Designing an antibody against RecX

The target is regulatory protein RecX from Actinomycetota: MAHLKKRGIEDDIAHATIFRLQEAGLINDAEFAKAWTQSRHNSKKLSKRIIAGELRVRGVDQNSIDEALEEIDSEDEYRMAFSLAMKKYATMSRLEADVQIRRIQSLLQRKGFGFDIIGRVIRELDIHSGEQR

The starting antibody Fv, numbered sequentially along each chain, is: VH: EVQLVESGGGLVQPGGSLRLSCAASGFTFSDYYMHWVRQAPGKGLEWVASIFQDGGKTYYADSVKGRFTISADTSKNTAYLQMNSLRAEDTAVYYCARPEFPEDPEHDYWGQGTLVTVSS VL: DIQMTQSPSSLSASVGDRVTITCRASQSIALLLAWYQQKPGKAPKLLIYSASKLASGVPSRFSGSRSGTDFTLTISSLQPEDFATYYCQQRLSLPYTFGQGTKVEIK

Predicted complex (target, then binder):
């Protein structure tokens, strides 16, 4: 209970800070929409429709709203895809790099992930495999 | 033994429509992407559209999005490209292709191509 | 989109020459690059997959290499049947973009 109440206060402070930055002109509408959307989704688990309404009430243009909301699904999908890829990768330590990458690509394609997410996962694995070896 | 055969190309006026077919034999469409790639006369290769078999996710190049529709009929082992609102710049040989995959990385497969000419 | 910059656009060579063609990716594509050969009126034929692996039936005079985002196709001793147009293609993400092509002509 005390932990949850403390977290709620920190979230309220973050929301007020984002609002003050916009009022002071230190961030533009697109930057505000992205920061607000991430804060509201992560802290309150609000739906995209509710967050869009909050942004419209604050006068944010529809293009900035659409851009900010699109990123929610993309990051959630990326984290899911990366988790699947890491699990698969761990089973293939004896295989050549090209076989590893192609099997991960094939797995994620069969799971219906978009090619931008798949490419991001593969790119990340290529970087980290060189570092962790 | 794997064969891809395109059909349905021809001459059409701007604003017209054509439907291309890609009949496959020697494999079933499960677990593969099918691609349409085009080549304008004297020009390079351009990816057009892709479909993951099983009626799955479709993808389009920006130049054709909203005008072309890729589909597949797994019971006929055939992919299709419905081309609407055709323009002169859509004139090309259209190939269907199956890319290589982990269990057979040494091969990809291309059809012979079918010519689409968009001219008044 | 990932842009593939291929060079040269054309070259002239004699039978027996060593020929080198390059592609540069605008961003990382890992090793997911293919090389194709295309002769007039024919579909492209896969030569190299995964940057350096020979496709089935491709002669050993063909080889591929990677250095970061730079990729090279080499023909160690050009044969009469190798006069064709060559394309690279990235296979990491759609659109699977191709290089502009390199026409290899008889000198």
């Amino acid at each position: 209970m005390a932990h949850l109440k403390k977290r709620g206060i920190e979230d309220d402070i973050a929301h007020a800070t984002i609002f003050r930055l916009q009022e002071a002109g230190l961030i533009n509408d697109a930057e505000f929409a992205k920061a607000w959307t991430q804060s509201r989704h992560n802290s309150k688990k609000l739906s995209k429709r509710i967050i869009a309404g909050e942004l419209r009430v604050r006068g944010v243009d529809q293009n900035s709203i659409d851009e900010a909301l699109e990123e929610i699904d993309s990051e959630d999908e990326y984290r899911m895809a990366f988790s699947l890829a890491m699990k698969k990768y761990a089973t293939m330590s004896r295989l050549e790099a090209d076989v590893q990458i192609r099997r991960i690509q094939s797995l994620l394609q069969r799971k219906g992930f978009g090619f931008d997410i798949i490419g991001r996962v593969i790119r990340e694995l290529d970087i980290h495999s060189g570092e962790q070896r | 033994e794997v064969q891809l055969v395109e059909s349905g190309g021809g001459l059409v006026q701007p604003g017209g429509s054509l439907r291309l077919s890609c009949a496959a034999s020697g494999f079933t469409f499960s677990d593969y992407y099918m691609h349409w790639v085009r080549q304008a006369p004297g020009k390079g290769l351009e990816w057009v559209a892709s479909i993951f078999q099983d009626g799955g996710k479709t993808y389009y190049a920006d130049s054709v999005k909203g005008r072309f529709t890729i589909s597949a009929d797994t019971s006929k082992n055939t992919a299709y490209l419905q081309m609407n609102s055709l323009r002169a710049e859509d004139t090309a040989v259209y190939y269907c292709a199956r890319p290589e995959f982990p269990e057979d990385p040494e091969h990809d497969y291309w059809g012979q191509g079918t010519l689409v000419t968009v001219s008044s | 989109d990932i842009q593939m910059t291929q060079s040269p656009s054309s070259l002239s060579a004699s039978v027996g020459d060593r020929v080198t063609i390059t592609c540069r990716a605008s961003q990382s594509i890992a090793l997911l690059l293919a090389w194709y050969q295309q002769k007039p009126g024919k579909a492209p034929k896969l030569l190299i997959y995964s940057a350096s692996k020979l496709a089935s039936g491709v002669p050993s005079r063909f080889s591929g290499s990677r250095s970061g985002t730079d990729f090279t196709l080499t023909i160690s001793s050009l044969q009469p049947e190798d006069f064709a147009t060559y394309y690279c293609q990235q296979r990491l993400s759609l659109p699977y973009t191709f290089g502009q092509g390199t026409k290899v002509e008889i000198k």

All structures and changes in binding described here are predictions, not measurements.

What happens with VH K57R and VL K53G+Y96F? The candidate is predicted to bind better and becomes the baseline. In CDR-H2, VH Lys57 has no steady contact, whereas arginine reaches RecX Arg49 and hydrogen-bonds to the target's Phe113 backbone, which suits its long, donor-rich side chain. VL Phe96 in CDR-L3 rests against RecX Phe115, which tyrosine only grazes, and VH Tyr59 gains a hydrogen bond to that residue's backbone. These gains may outweigh the loss of VL Lys53's salt bridge to RecX Glu96 and VL Gln27's bond to RecX Arg123.

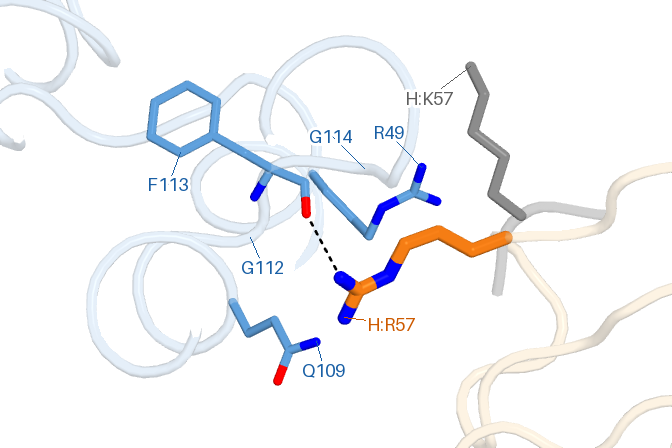
VH K57R is shown near RecX Arg49 and Phe113, with the old side chain gray, the new one orange and target residues blue. Each close-up shows one of several predicted models, with close polar atoms joined by dashes; the text counts only contacts that most of the models share.

How does VH Y33D+R57Y+Y59L fare? It is predicted to bind far worse. With no reliable pose, the cause is uncertain, but the mutations remove both VH tyrosines lying against RecX Phe115 and the arginine that bonds to the target's backbone. A charged aspartate is probably a poor partner for a phenyl ring.

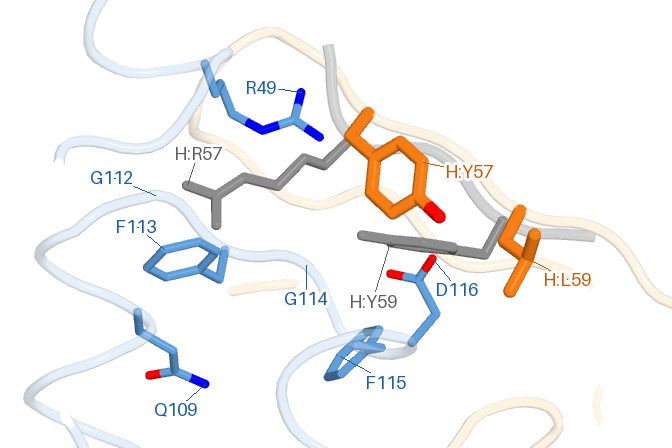
VH R57Y+Y59L is shown with RecX Arg49, Phe113 and Phe115.

What about VH R57Q+F101E+P102T with VL F96I? Predicted binding improves, making this the baseline. In CDR-H3, VH Glu101 brushes RecX Arg102, where phenylalanine has no steady contact, so opposite charges may help. VL Ile96 keeps the contact with RecX Phe115, and VH Gln53 gains a hydrogen bond to RecX Arg49. Yet VH Gln57 gives up the backbone bond, and VH Thr102 touches less of the target than proline, so the contacts only partly explain the gain.

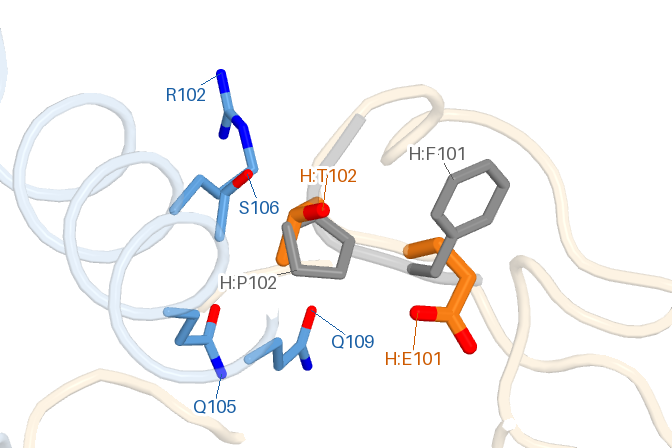
VH F101E+P102T is shown with RecX Arg102, Gln105, Ser106 and Gln109.

Next, what comes of VH Y59D with VL R91Q+S93R? The prediction is far worse binding, and no dependable pose emerges. VL Arg91 and Ser93 in CDR-L3 only skim the target beforehand. Aspartate strips the VH Tyr59 ring from RecX Phe115, and VL Arg93 could repel nearby RecX Arg123, though neither explanation is tested alone.

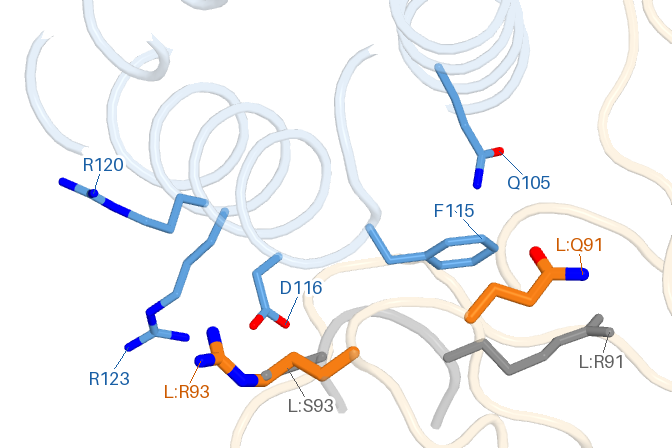
VL R91Q+S93R is shown near RecX Phe115, Asp116 and Arg123.

Does VH Y59L with VL Q27F+L32Q shift the balance? Predicted binding is about the same, and the baseline stays. VH Leu59 still meets RecX Phe115 but cannot make tyrosine's hydrogen bond. In CDR-L1, polar VL Gln32 loosens leucine's contact with RecX Ile101 and Ile122, while VL Phe27 settles against RecX Arg123 and VL Ser93 bonds to it. Gains and losses may cancel.

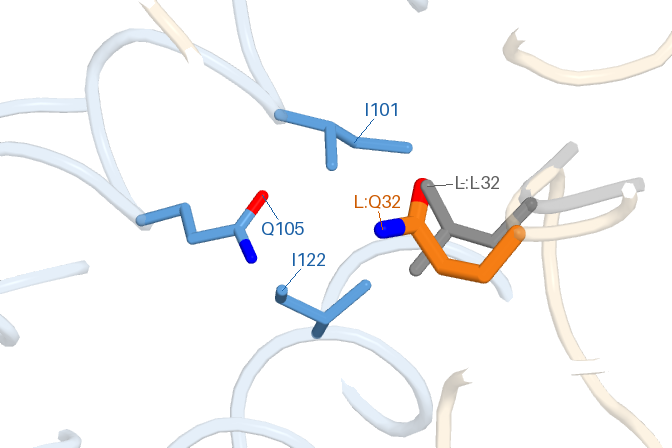
VL L32Q is shown beside RecX Ile101, Gln105 and Ile122.

Where does VH G56W with VL A30F+L92E lead? This candidate is predicted to bind far worse and cannot be placed with confidence. Large rings replace VH Gly56, near RecX Arg49, and VL Ala30, against RecX Asp126, and may not fit. Glutamate also puts a charge where VL Leu92 covers RecX Gly119, Ile122 and Arg123.

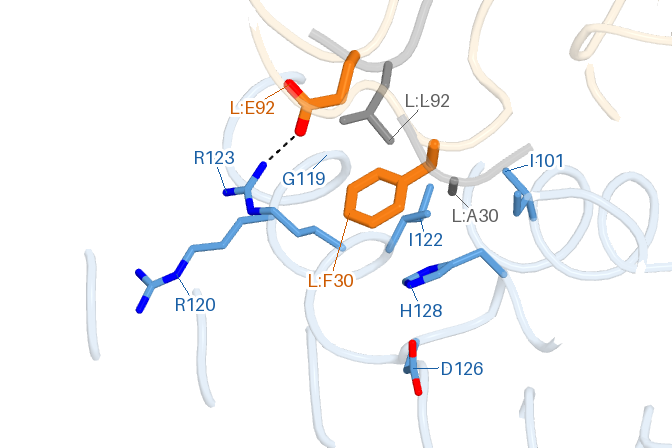
VL A30F+L92E is shown with RecX Gly119, Ile122, Arg123 and Asp126.

How about VH Y59L with VL L31I+L94R? Far worse binding is predicted. This time VH Leu59 loses steady contact with RecX Phe115. VL Ile31 keeps RecX Asp98 and Ile101 but loses Ala97, and VL Arg94 stays on Phe115 without leucine's backbone hydrogen bond to RecX Asp116. Since VH Y59L also appears in a neutral candidate, the accompanying mutations probably matter.

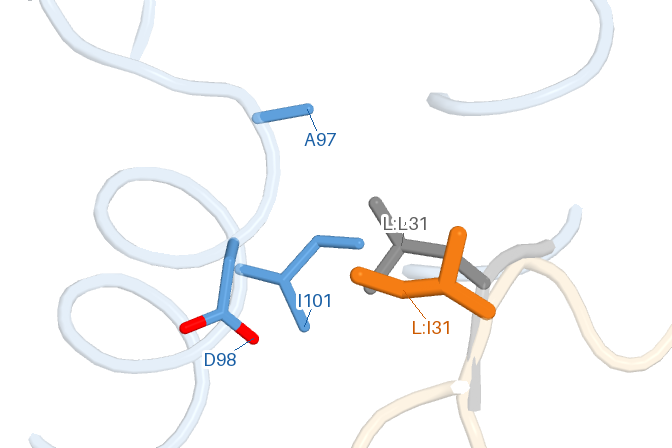
VL L31I is shown against RecX Ala97, Asp98 and Ile101.

What follows from VH Y33L+G56S with VL S50A+R91K? Binding is predicted to be far worse. In CDR-H1, VH Leu33 keeps RecX Phe115 but loses tyrosine's reach to Gln109, and VL Ala50 sits more loosely on RecX Asp98 than serine. VH Ser56 and VL Lys91 remain marginal contacts. The shorter side chain at VH 33 may contribute, but these modest changes hardly explain so large a drop.

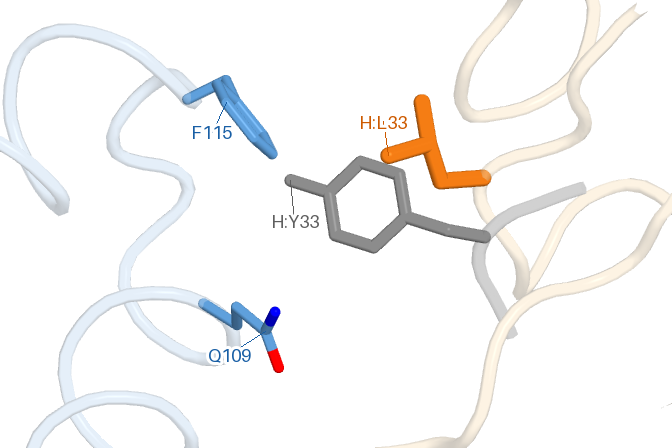
VH Y33L is shown with RecX Gln109 and Phe115.

What if CDR-H2 takes VH F52H+Q57Y+Y59H? The candidate is predicted to bind worse. VH Tyr57 lies along a target loop and hydrogen-bonds to the backbone of RecX Gly112 and Gly114. However, neither histidine makes steady contact, so VH Tyr59's hold on RecX Phe115 disappears, as does VH Gln53's bond to RecX Arg49. The new bonds apparently do not compensate.

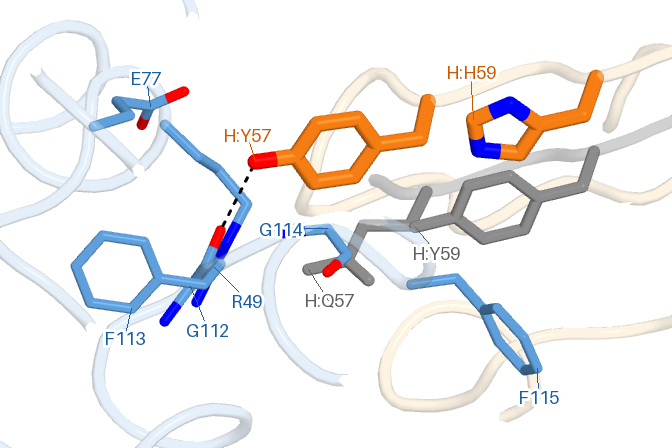
VH Q57Y+Y59H is shown along RecX Gly112, Phe113, Gly114 and Phe115.

How does VH Y33V+E103H with VL S93Q compare? It comes out far worse in predicted binding. VL Gln93 gains a hydrogen bond to RecX Arg123, and VH 103 has no steady contact before or after. Small VH Val33 loses both RecX Gln109 and Phe115, and the hydrogen bonds from VH Tyr59 and Gln53 also go. The VH Tyr33 ring may support its neighbors as well as touching the target.

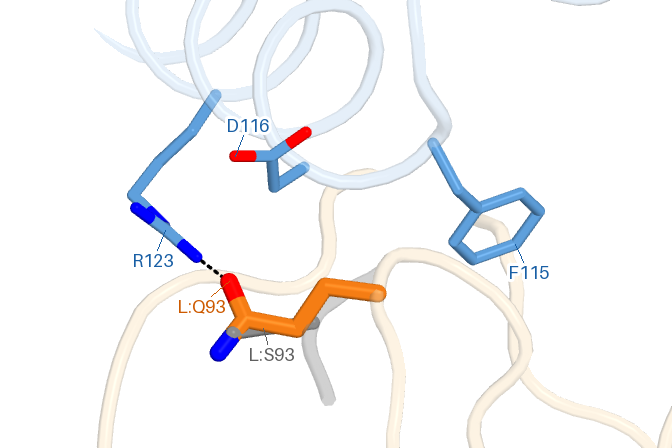
VL S93Q is shown near RecX Phe115, Asp116 and Arg123.

What does VH Y59H with VL L32I+L94Y+I96L do? It is predicted to bind far worse. VH His59 makes no steady contact, and VL Ile32 only grazes RecX Ile101 and Ile122, perhaps because it branches closer to the backbone than leucine. VL Tyr94 and Leu96 both touch RecX Phe115, but the backbone bond from VL 94 to RecX Asp116 is lost. Keeping hydrophobic character seems insufficient when shape changes.

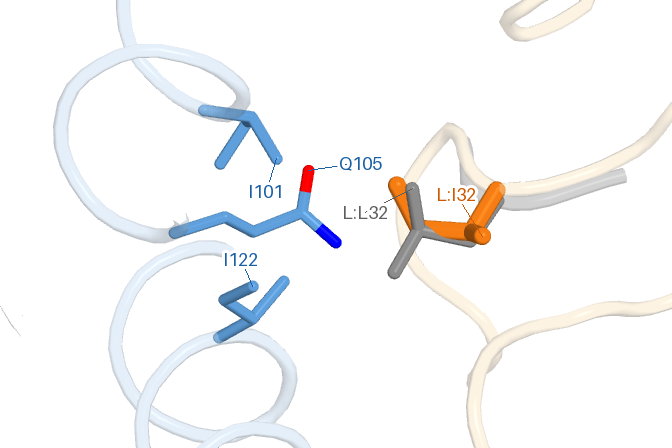
VL L32I is shown beside RecX Ile101, Gln105 and Ile122.

And VH Q57R+T102P with VL L92I? This candidate is predicted to bind better and becomes the baseline. VH Arg57 returns, now hydrogen-bonding to the backbone of RecX Gln109 and Phe113. Restored VH Pro102 keeps the backbone bond to RecX Arg102 and adds contact with Gln105 and Ser106, while VH Glu103 bonds to that serine. Proline's rigidity may steady CDR-H3 against this helix. VL Ile92 keeps RecX Gly119 and Arg123 but loses Ile122, so its own contribution is unclear.

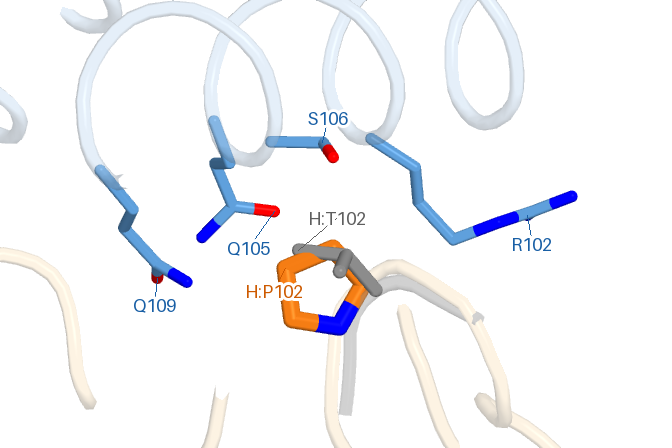
VH T102P is shown against RecX Arg102, Gln105, Ser106 and Gln109.

What is the effect of VL A55Q+S93V+I96F? Predicted binding is worse. VL 55 makes no steady contact either way, VL Val93 only skims the target, and VL Phe96 meets RecX Phe115 as isoleucine does. The clearest loss is next door, where VL Leu94 gives up its contact and backbone bond with RecX Asp116, suggesting a shift in CDR-L3.

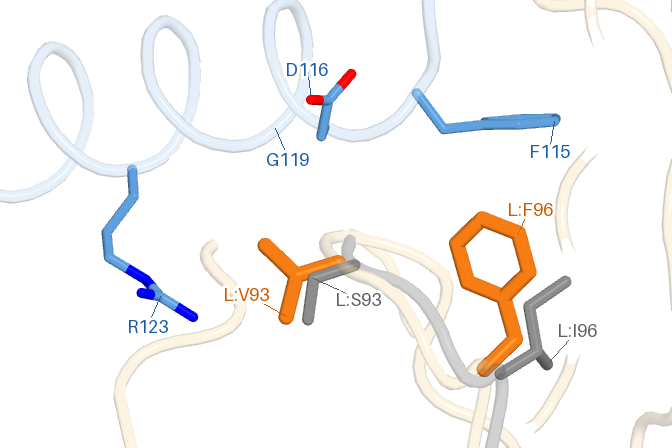
VL S93V+I96F is shown with RecX Phe115, Asp116, Gly119 and Arg123.

How does the related VL L32S+S93V+I96F do? It is predicted to bind far worse. VL Val93 and Phe96 behave much as before, and VL Leu94 again loses RecX Asp116. In addition, small, polar VL Ser32 abandons leucine's contact with RecX Ile122. The steeper fall is consistent with this hydrophobic patch needing a larger partner at VL 32.

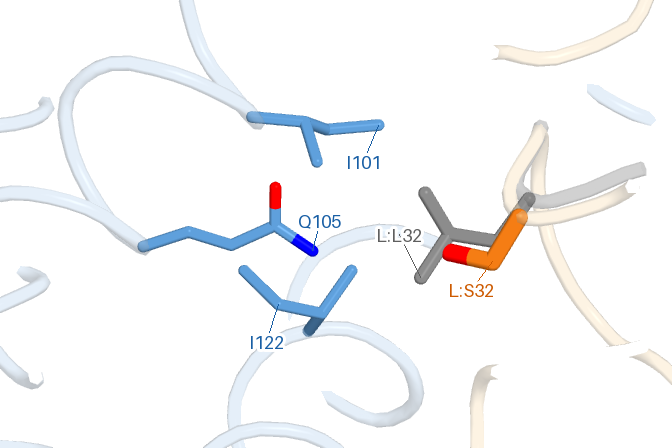
VL L32S is shown with RecX Ile101, Gln105 and Ile122.

What results from VH G56S with VL I92L+I96F? The prediction is worse binding. VH 56 has no steady contact in either form, VL Leu92 regains RecX Ile122, and VL Phe96 stays on RecX Phe115. Once more VL Leu94 loses RecX Asp116, which may cost more than the added packing returns.

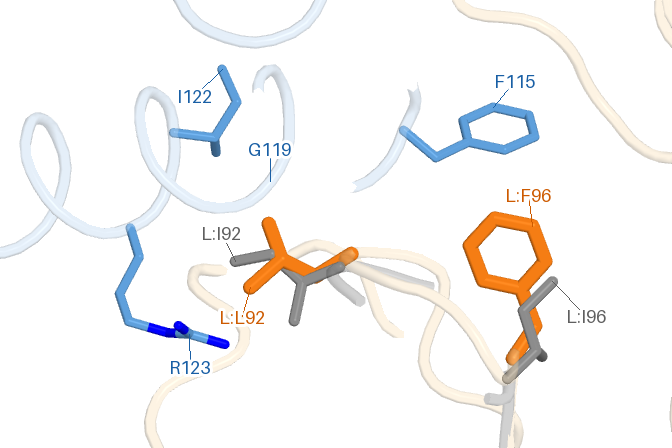
VL I92L+I96F is shown with RecX Phe115, Gly119, Ile122 and Arg123.

What about VH P99L with VL I92L+S93V? It too is predicted to bind worse. VH 99 in CDR-H3 makes no steady contact, though losing proline could loosen the loop. VL Leu92 reaches RecX Ile122, while VL Val93 only grazes RecX Arg123. The link from VL Leu94 to RecX Asp116 breaks even with VL Ile96 retained, so its loss does not require phenylalanine there.

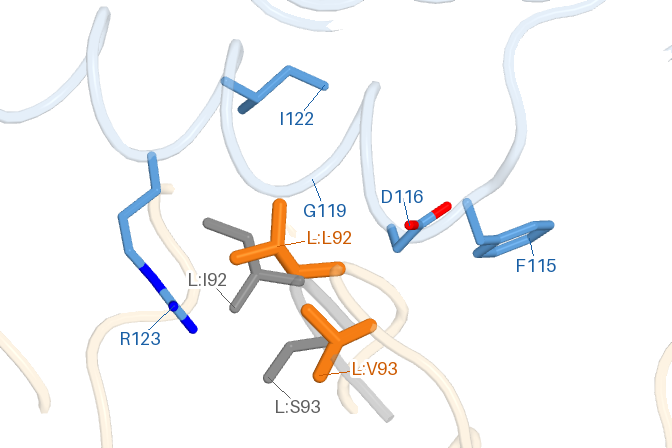
VL I92L+S93V is shown with RecX Asp116, Gly119, Ile122 and Arg123.

How does VH F52S+R57Y with VL L32Y+L94Y turn out? Far worse binding is predicted. VH Tyr57 trades arginine's backbone bonds for others to RecX Gly112 and Gly114, and VL Tyr32 adds contact with RecX Ile101 and a hydrogen bond to Gln105. But VH Ser52 loses RecX Gln109, VL Tyr94 loses RecX Asp116, and VL Ile96 leaves RecX Phe115. The new tyrosine contacts appear unable to replace the established ones.

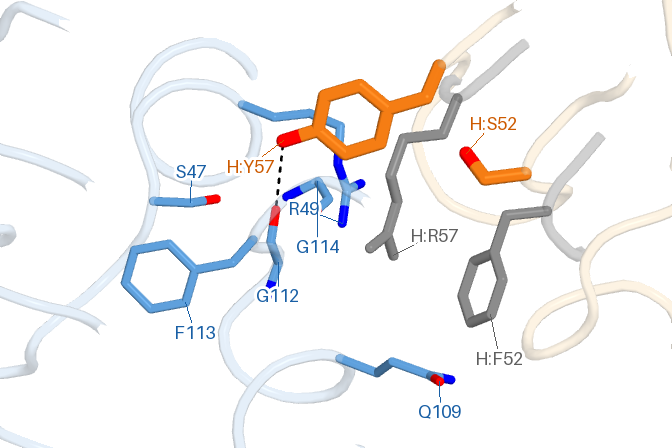
VH F52S+R57Y is shown with RecX Arg49, Gln109, Gly112, Phe113 and Gly114.

The best design carries VH K57R+F101E and VL K53G+L92I+Y96I. It is predicted to bind far better than the start, with moderate confidence in the modelled interface. Its sequence is: VH: EVQLVESGGGLVQPGGSLRLSCAASGFTFSDYYMHWVRQAPGKGLEWVASIFQDGGRTYYADSVKGRFTISADTSKNTAYLQMNSLRAEDTAVYYCARPEEPEDPEHDYWGQGTLVTVSS VL: DIQMTQSPSSLSASVGDRVTITCRASQSIALLLAWYQQKPGKAPKLLIYSASGLASGVPSRFSGSRSGTDFTLTISSLQPEDFATYYCQQRISLPITFGQGTKVEIK

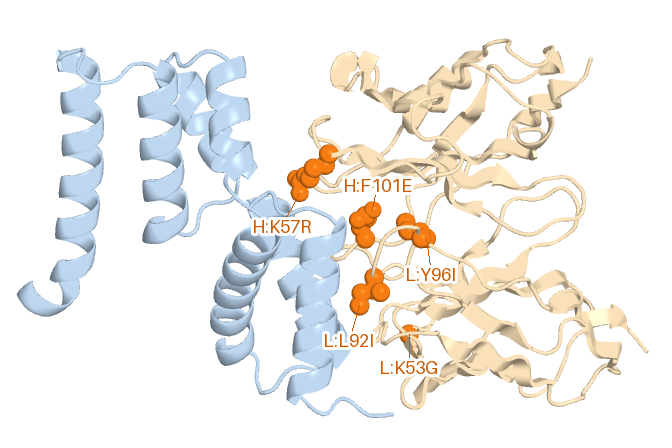
The final complex shows RecX in pale blue and the antibody in pale orange, with side chains that differ from the start as orange spheres.

Because mutations come in groups, the preferences at single positions are inferences. The predictions favor surrounding RecX Phe115 with VH Tyr33 and Tyr59 and the aliphatic VL Leu94 and Ile96. They favor arginine at VH 57 for hydrogen bonds to the target's backbone, VH Phe52 against RecX Gln109, and VH Pro102 against the helix bearing RecX Arg102. On VL, they favor hydrophobic Leu31, Leu32 and Ile92 along the surface from RecX Ile101 to Arg123, with the salt bridge from VL Arg66 to RecX Asp126 retained.

The predictions disfavor shrinking or charging the two VH tyrosines, placing serine at VL 32, and combining bulky rings at VH 56 and VL 30 with a charge at VL 92. They also argue for preserving the VL Leu94 backbone bond to RecX Asp116, since every candidate seen to lose it is predicted to bind worse, even when it gains contacts elsewhere.